# Mutating a nanobody against a Rap1a immunity protein

The target was a Rap1a immunity protein domain-containing protein from Azonexaceae. All structures and binding outcomes here are predictions from modelled interfaces, not measurements.

Target sequence: MKHLACLIALLLASSAHAYSGKELREDCQAAEAFFAQKKHTDPYDSVKSARCISYIAGFADGYAVGDYLSDKVGVKLNAFCLPAEGDMSFRLVRAVQAQLDRQPPNSSANTAATVAAALSNAFPCTETLERKK

Starting nanobody: QVQLVETGGGLVQAGGSLRLSCAASGNTFGGFVMGWYRQAPGKQRELVAAIFAFGATLYADSVQGRFTISRDNAKNAVYLQMNSLTPEDTAVYFCNAGRMGALDDDDEGNYWGQGTQVTVSS

A model of the two together, with the target as the first chain:
Amino acid sequence: MKHLACLIALLLASSAHAYSGKELREDCQAAEAFFAQKKHTDPYDSVKSARCISYIAGFADGYAVGDYLSDKVGVKLNAFCLPAEGDMSFRLVRAVQAQLDRQPPNSSANTAATVAAALSNAFPCTETLERKK
Amino acid sequence: QVQLVETGGGLVQAGGSLRLSCAASGNTFGGFVMGWYRQAPGKQRELVAAIFAFGATLYADSVQGRFTISRDNAKNAVYLQMNSLTPEDTAVYFCNAGRMGALDDDDEGNYWGQGTQVTVSS
């Protein structure tokens, strides 16, 4: 019984799940409710809202670091351009929700790829395109 | 119009500490990569530390563990805490604000302060 209980505990402890598109959708609905209802409430006080915002923020910073480092070796990624002004967390959550609404509910798209598409669609680097003309 | 103003530079003995501040005006910098660069006489300007929109940081190897970059978006400010200073840290320190995605070297989306002198004497 002790060896079986240890094996069950090891199996349960090894059960890790990637952050899913369904979890992202639910969590970002909670974040949107915070933004819509209360200007004085910290959206990080809700576990679901904080998870949504933190995932998107971590994605944006991780990509920005990668873009910064790749530019040092002459590779420009130009995937998206964060806005200079405004409530950054609110705008990014809105962009992700818009992308999720365009996708089938059972989409097989990776969660990070969904966020990448959302930010690329909502915040294109139009400055680069205008300069080429 | 964005303006960056550095303060906190000066003369300090080796082993000492300084805290640099960069105040931004003209707009919010929520989406900018904020950075500190330095240039010693006769050398190229080099990155010291960068902080990204949501708090990720990068440091030059020569300052890792001694320097700490931080930002306060509510105050539109970025800081560099410099500890365990050595004479090799002597340089003019520049604050930088750059937009991610605007990767060209044009003035659009990339702003520099005037610089503040840091001198570390032995």
């Amino acid at each position: 019984m002790k060896h079986l209980a240890c094996l069950i505990a090891l199996l349960l402890a090894s059960s890790a799940h990637a952050y899913s598109g369904k979890e992202l959708r639910e969590d970002c609905q909670a974040a949107e409710a915070f933004f819509a209802q209360k200007k004085h409430t910290d959206p990080y006080d809700s576990v679901k809202s904080a998870r949504c915002i933190s995932y998107i923020a971590g994605f944006a910073d991780g990509y920005a670091v990668g873009d910064y480092l790749s530019d040092k070796v002459g590779v420009k990624l130009n995937a998206f351009c964060l806005p200079a002004e405004g409530d950054m967390s609110f705008r990014l959550v809105r962009a992700v929700q818009a992308q999720l609404d365009r996708q089938p509910p059972n989409s097989s798209a990776n969660t990070a790829a969904t966020v990448a598409a959302a930010l690329s669609n909502a915040f294109p680097c139009t400055e680069t395109l205008e300069r080429k003309k | 119009q964005v303006q960056l103003v550095e303060t906190g530079g000066g003369l300090v003995q080796a082993g000492g500490s300084l805290r640099l501040s960069c105040a931004a005006s003209g707009n919010t910098f929520g989406g900018f990569v904020m950075g500190w660069y330095r240039q010693a006489p006769g050398k190229q300007r080099e990155l010291v530390a960068a902080i990204f929109a949501f708090g990720a940081t990068l440091y030059a190897d020569s300052v890792q563990g001694r320097f700490t970059i931080s930002r306060d978006n509510a105050k539109n400010a970025v800081y560099l805490q410099m500890n365990s200073l050595t004479p090799e840290d002597t340089a003019v320190y520049f604050c930088n604000a750059g937009r991610m995605g605007a990767l060209d070297d044009d003035d659009e989306g990339n702003y520099w302060g005037q610089g503040t002198q840091v001198t570390v004497s032995s």

Numbering runs sequentially along each chain, without an antibody scheme.

The nanobody's CDR2 sat against a target helix, with the backbone of A53 through A56 hydrogen-bonded to target D61. Binder F54 nestled among target A57, A60, D61, M88 and L92, while binder Y37, L47, F52 and L58 gathered around target Y68. CDR1 met target A84, and CDR3 reached the neighbouring loops. Mutations were carried forward only where stated.

## Step 1: F32E and F54W

Binder F32 rested on target A84, and F54 filled the largely nonpolar site beside target D61. Predicted affinity fell sharply. The variant could not be placed reliably; a charge beside alanine, an oversized ring, or both may have been responsible.

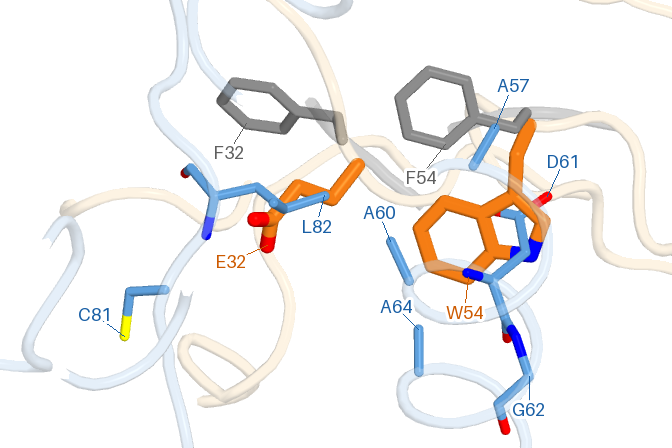
F54W and F32E overlaid on the earlier pose, with old side chains gray, new ones orange and target residues, including A57, D61 and L82, blue. In every panel, a dashed line is a polar contact in that particular model; only those that persist from model to model count as bonds in the text.

## Step 2: L58P

Binder L58 lay against target V65, Y68 and L69. Proline was computed to be highly unfavorable. No dependable pose emerged, perhaps because proline distorted the strand and removed hydrophobic cover.

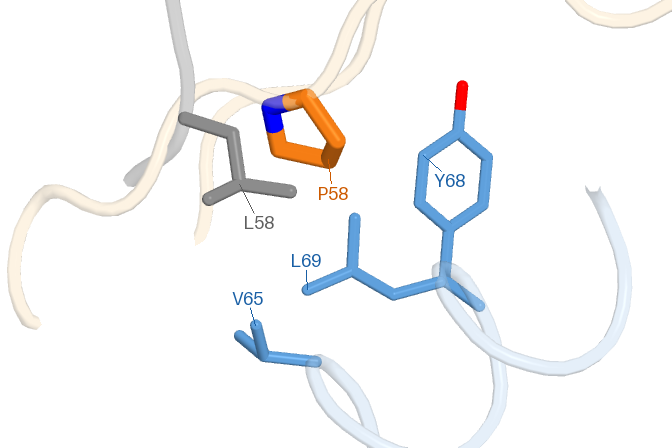
L58P beside target V65, Y68 and L69.

## Step 3: R99M

Binder R99 hydrogen-bonded to the backbone of target L82. With methionine, predicted affinity was essentially unchanged. M99 leaned on target T128, possibly offsetting the lost bond.

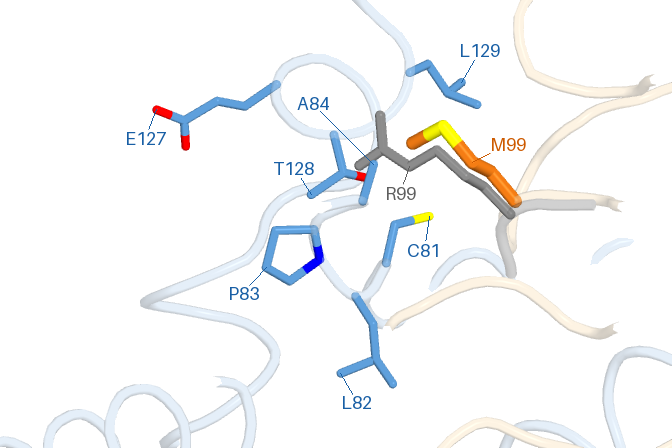
R99M with target L82, E127 and T128.

## Step 4: L58E and L103G

Binder L58 covered the hydrophobic patch around target Y68, whereas L103 grazed target K76 and N78. The variant was expected to be a much weaker binder. Its placement was uncertain. Burying glutamate would plausibly be costly, although the mutations were not separated.

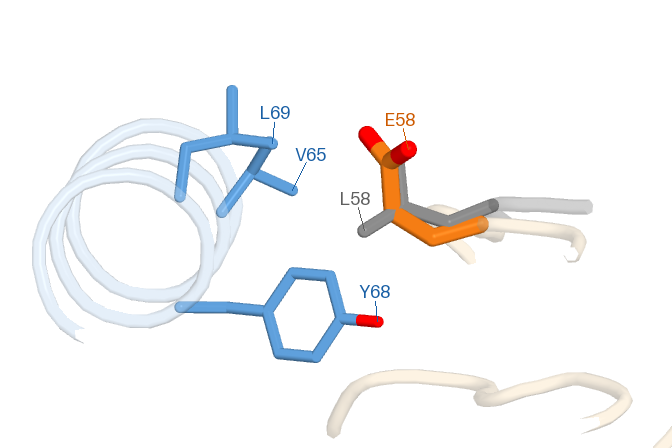
L58E near target V65, Y68 and L69.

## Step 5: T28V and M100P

Binder T28 hydrogen-bonded to the backbone of target A84, and M100 touched target A64 and F80. The modelled interaction stayed about as strong. V28 made no lasting contact, and P100 met target A64 and D67. New contacts from binder G31 to target P83 and binder E108 to target L129 may have compensated.

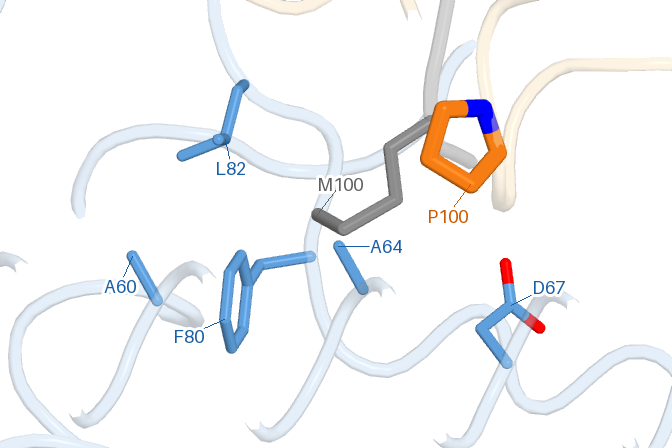
M100P with target A64, D67 and F80.

## Step 6: R99V

Valine replaced binder R99, the hydrogen-bond partner of target L82. Predicted affinity fell. V99 found no stable partner; since methionine had been tolerated, length probably mattered more than charge.

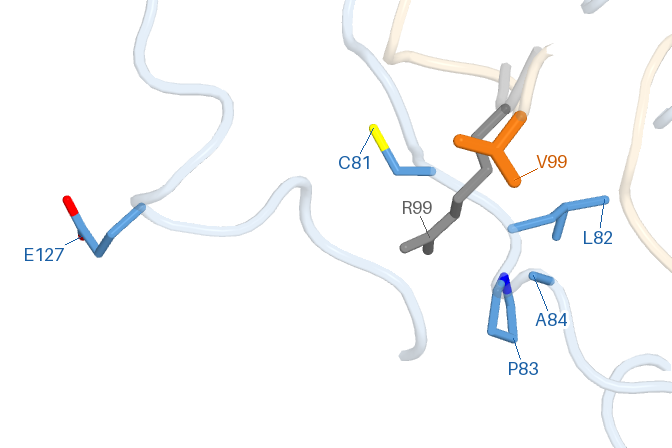
R99V beside target C81 through A84.

## Step 7: M100R and L103S

Binder M100 sat against target A64 and F80, while L103 brushed target K76 and N78. The pair was expected to enhance affinity, and both were kept in the best design so far.

In a shifted pose, R100 formed a salt bridge with target D67 and lay against target K76 despite their like charges. S103 skimmed target T126, and binder G31 and R99 gained contacts with target A84. The salt bridge was a plausible contributor, though this step did not isolate it.

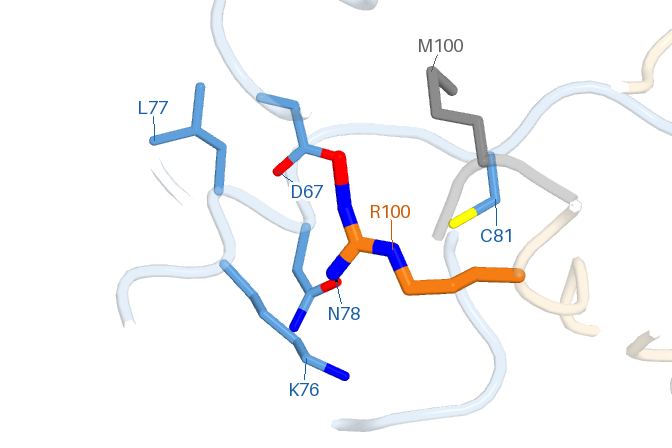
M100R near target D67, K76 and N78, with the old binder overlaid on the new pose.

## Step 8: F52Y and A102F

Binder F52 lay across target A64, V65 and Y68, and A102 scarcely reached target C81 and T126. The modelled interaction got far weaker than in the best design so far. Either enlarged side chain could have crowded the interface, but no reliable structure showed which.

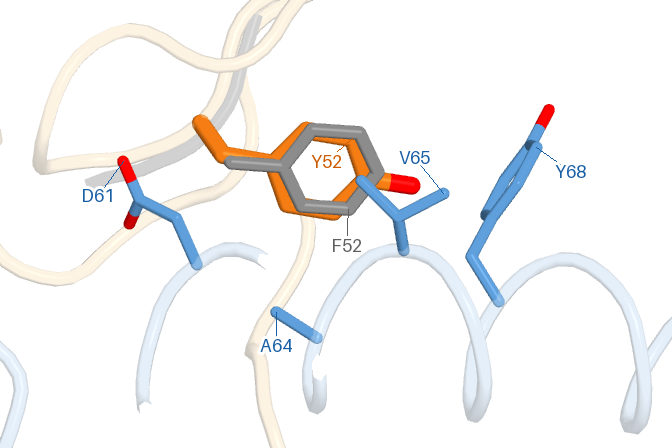
F52Y with target D61, A64, V65 and Y68.

## Step 9: L58I and S103Q

Binder L58 spanned target V65, Y68 and L69, while S103 lightly met target T126. Together the mutations were computed to be roughly neutral. The pose moved, and I58 retained only target Y68. Q103 hydrogen-bonded to that residue's backbone and touched target D71, so gains may have balanced losses.

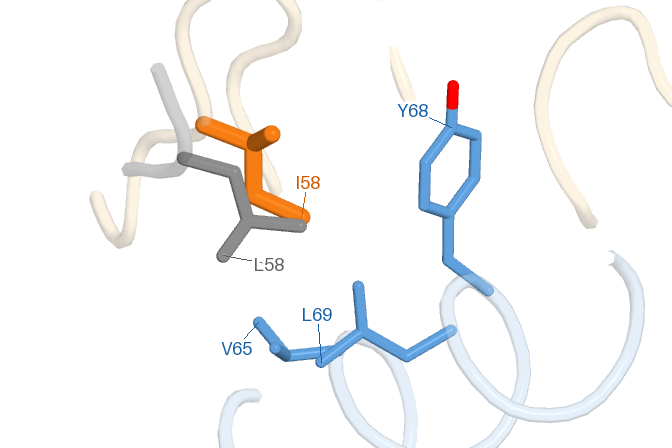
L58I beside target V65, Y68 and L69.

## Step 10: S103P

Binder S103 had only marginal contact with target T126. Predicted affinity rose, and proline joined R100 in the best design so far.

P103 had no persistent target contact, but the pose shifted. Binder R99 and R100 gained hydrogen bonds to the backbones of target C81 and L77, respectively, while binder Y37 and F52 let go of target Y68. Proline restricts backbone motion and may have helped indirectly by shaping CDR3.

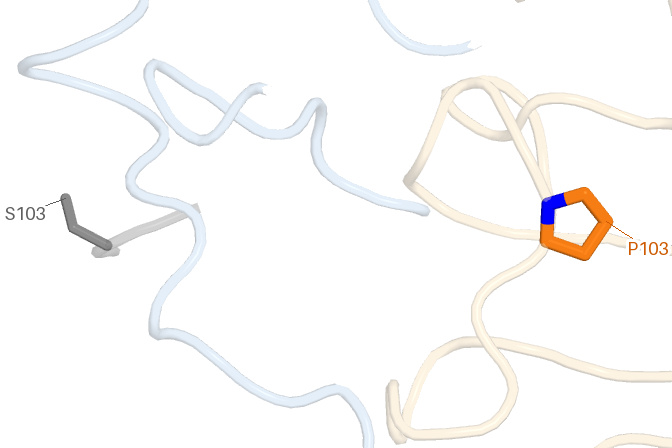
S103P with the old binder overlaid on the new pose and no target residue near enough to draw.

## Step 11: D104E

Binder D104 just reached target K76. Lengthening it was expected to reduce affinity. E104 came close to target D71, suggesting repulsion between the acids, and binder R99 lost its packing against target C81.

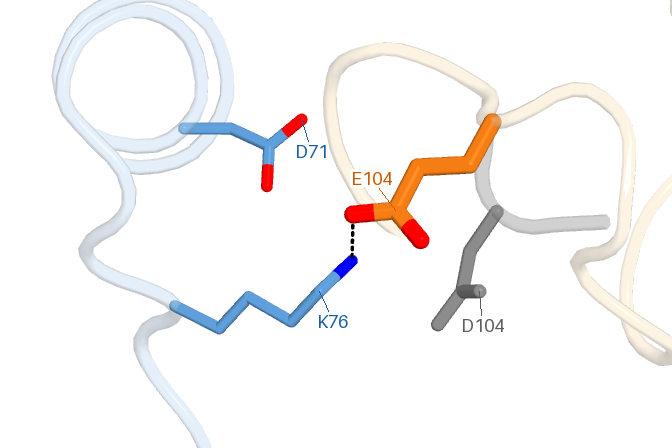
D104E with target D71 and K76.

## Step 12: G30V and F52D

Binder G30 shared a backbone hydrogen bond with target A84, and F52 covered target D61, A64 and V65. The combination was computed to be strongly unfavorable. No trustworthy pose resulted. An acid may have been repelled by target D61, or valine may have strained CDR1.

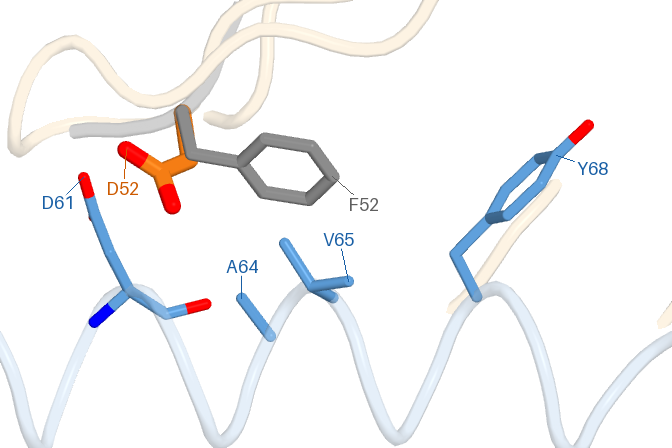
F52D overlaid on the earlier pose, near target D61, A64 and V65.

## Step 13: R100M

Binder R100 now hydrogen-bonded to target N78 and the backbone of target L77. On returning to methionine, predicted affinity fell steeply.

In the altered pose, M100 only grazed target A64, D67 and C81. Hydrogen bonds from binder R99 to target C81 and binder G101 to target D67 also vanished. This single mutation suggested that arginine supported a wider polar network.

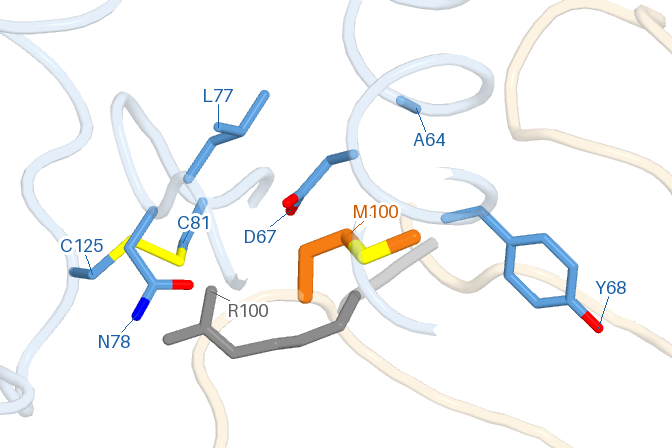
R100M among target D67, L77, N78 and C81.

## Step 14: F32Y and R100D

Binder F32 rested on target A84, and R100 held target L77 and N78. The modelled interaction got much weaker. Y32 preserved its contact, whereas D100 approached target D67 and binder R99 lost target C81. Charge repulsion seemed the likelier cause, though tyrosine was not tested alone.

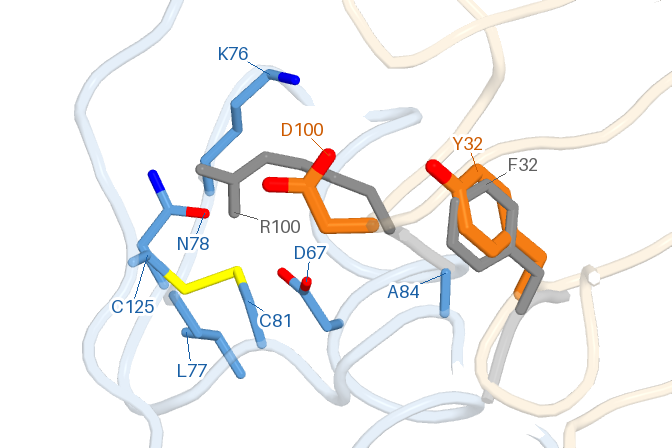
R100D and F32Y with target D67, L77, N78 and A84.

## Step 15: A53R

Binder A53 hydrogen-bonded through its backbone to target D61. Predicted affinity held about level. R53 kept that bond, touched target L82 and bonded to the backbones of target P83 and E85. The pose shifted, however, and losses such as binder F54's contact with target M88 may have cancelled those gains.

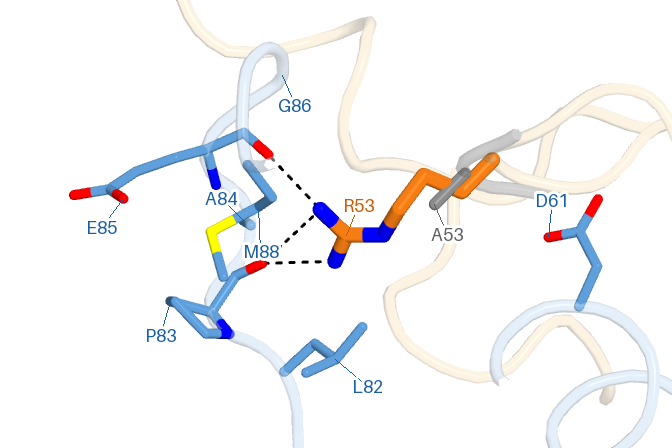
A53R near target D61, L82, P83 and E85.

## Step 16: G101L

The backbone of binder G101 hydrogen-bonded to target D67. Leucine was expected to make little difference to affinity. L101 settled against target Y68 as binder A102 lost target Y68 and D71, apparently trading one set of contacts for another.

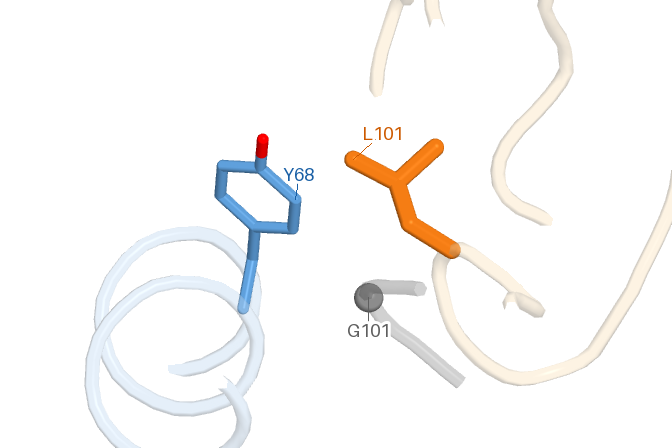
G101L beside target Y68, with the old binder overlaid on the new pose.

## Step 17: T28I and G101S

Binder T28 skirted target A84 through G86, and G101 bonded to target D67. This variant was expected to be a weaker binder. Both new residues made only glancing contact, and the shifted pose broke bonds from binder R99 and R100 to target C81 and L77. Those losses may explain the result, but could not be assigned to either mutation.

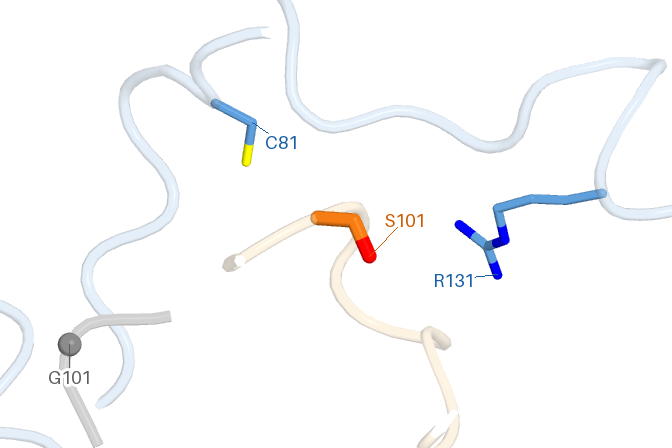
G101S near target C81 and R131, with the old binder overlaid on the new pose.

## The final design

The overall best came from step 10 and differed from the start by M100R and L103P. It was expected to be a much stronger binder than the starting nanobody, and its interface was modelled with confidence.

Final sequence: QVQLVETGGGLVQAGGSLRLSCAASGNTFGGFVMGWYRQAPGKQRELVAAIFAFGATLYADSVQGRFTISRDNAKNAVYLQMNSLTPEDTAVYFCNAGRRGAPDDDDEGNYWGQGTQVTVSS

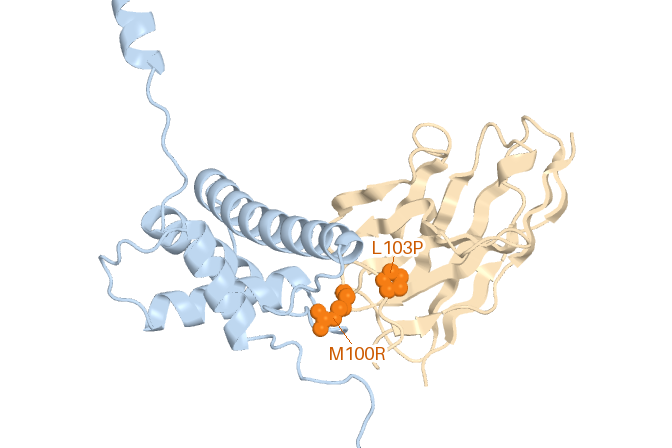
The final complex, with the target pale blue, the binder pale orange and the M100R and L103P side chains as orange spheres.

## What this target wants

The predictions favored a CDR2 backbone, positions 53 to 56, hydrogen-bonded to target D61 and flanked by hydrophobic side chains. Binder F52 covered target A64 and V65, F54 reached target M88 and L92, and binder L47 and L58 met target Y68. In CDR1, G30 and F32 held target A84.

In CDR3, they favored a long side chain at 99, arginine at 100 to engage target L77 and N78, and proline at 103, probably for loop shape.

They argued against proline at binder position 58, valine at 99, a return to methionine at 100 and glutamate at 104. Less certainly, because these came in paired mutations, they disfavored acids at 32, 52, 58 and 100 and bulkier side chains at 52, 54 and 102.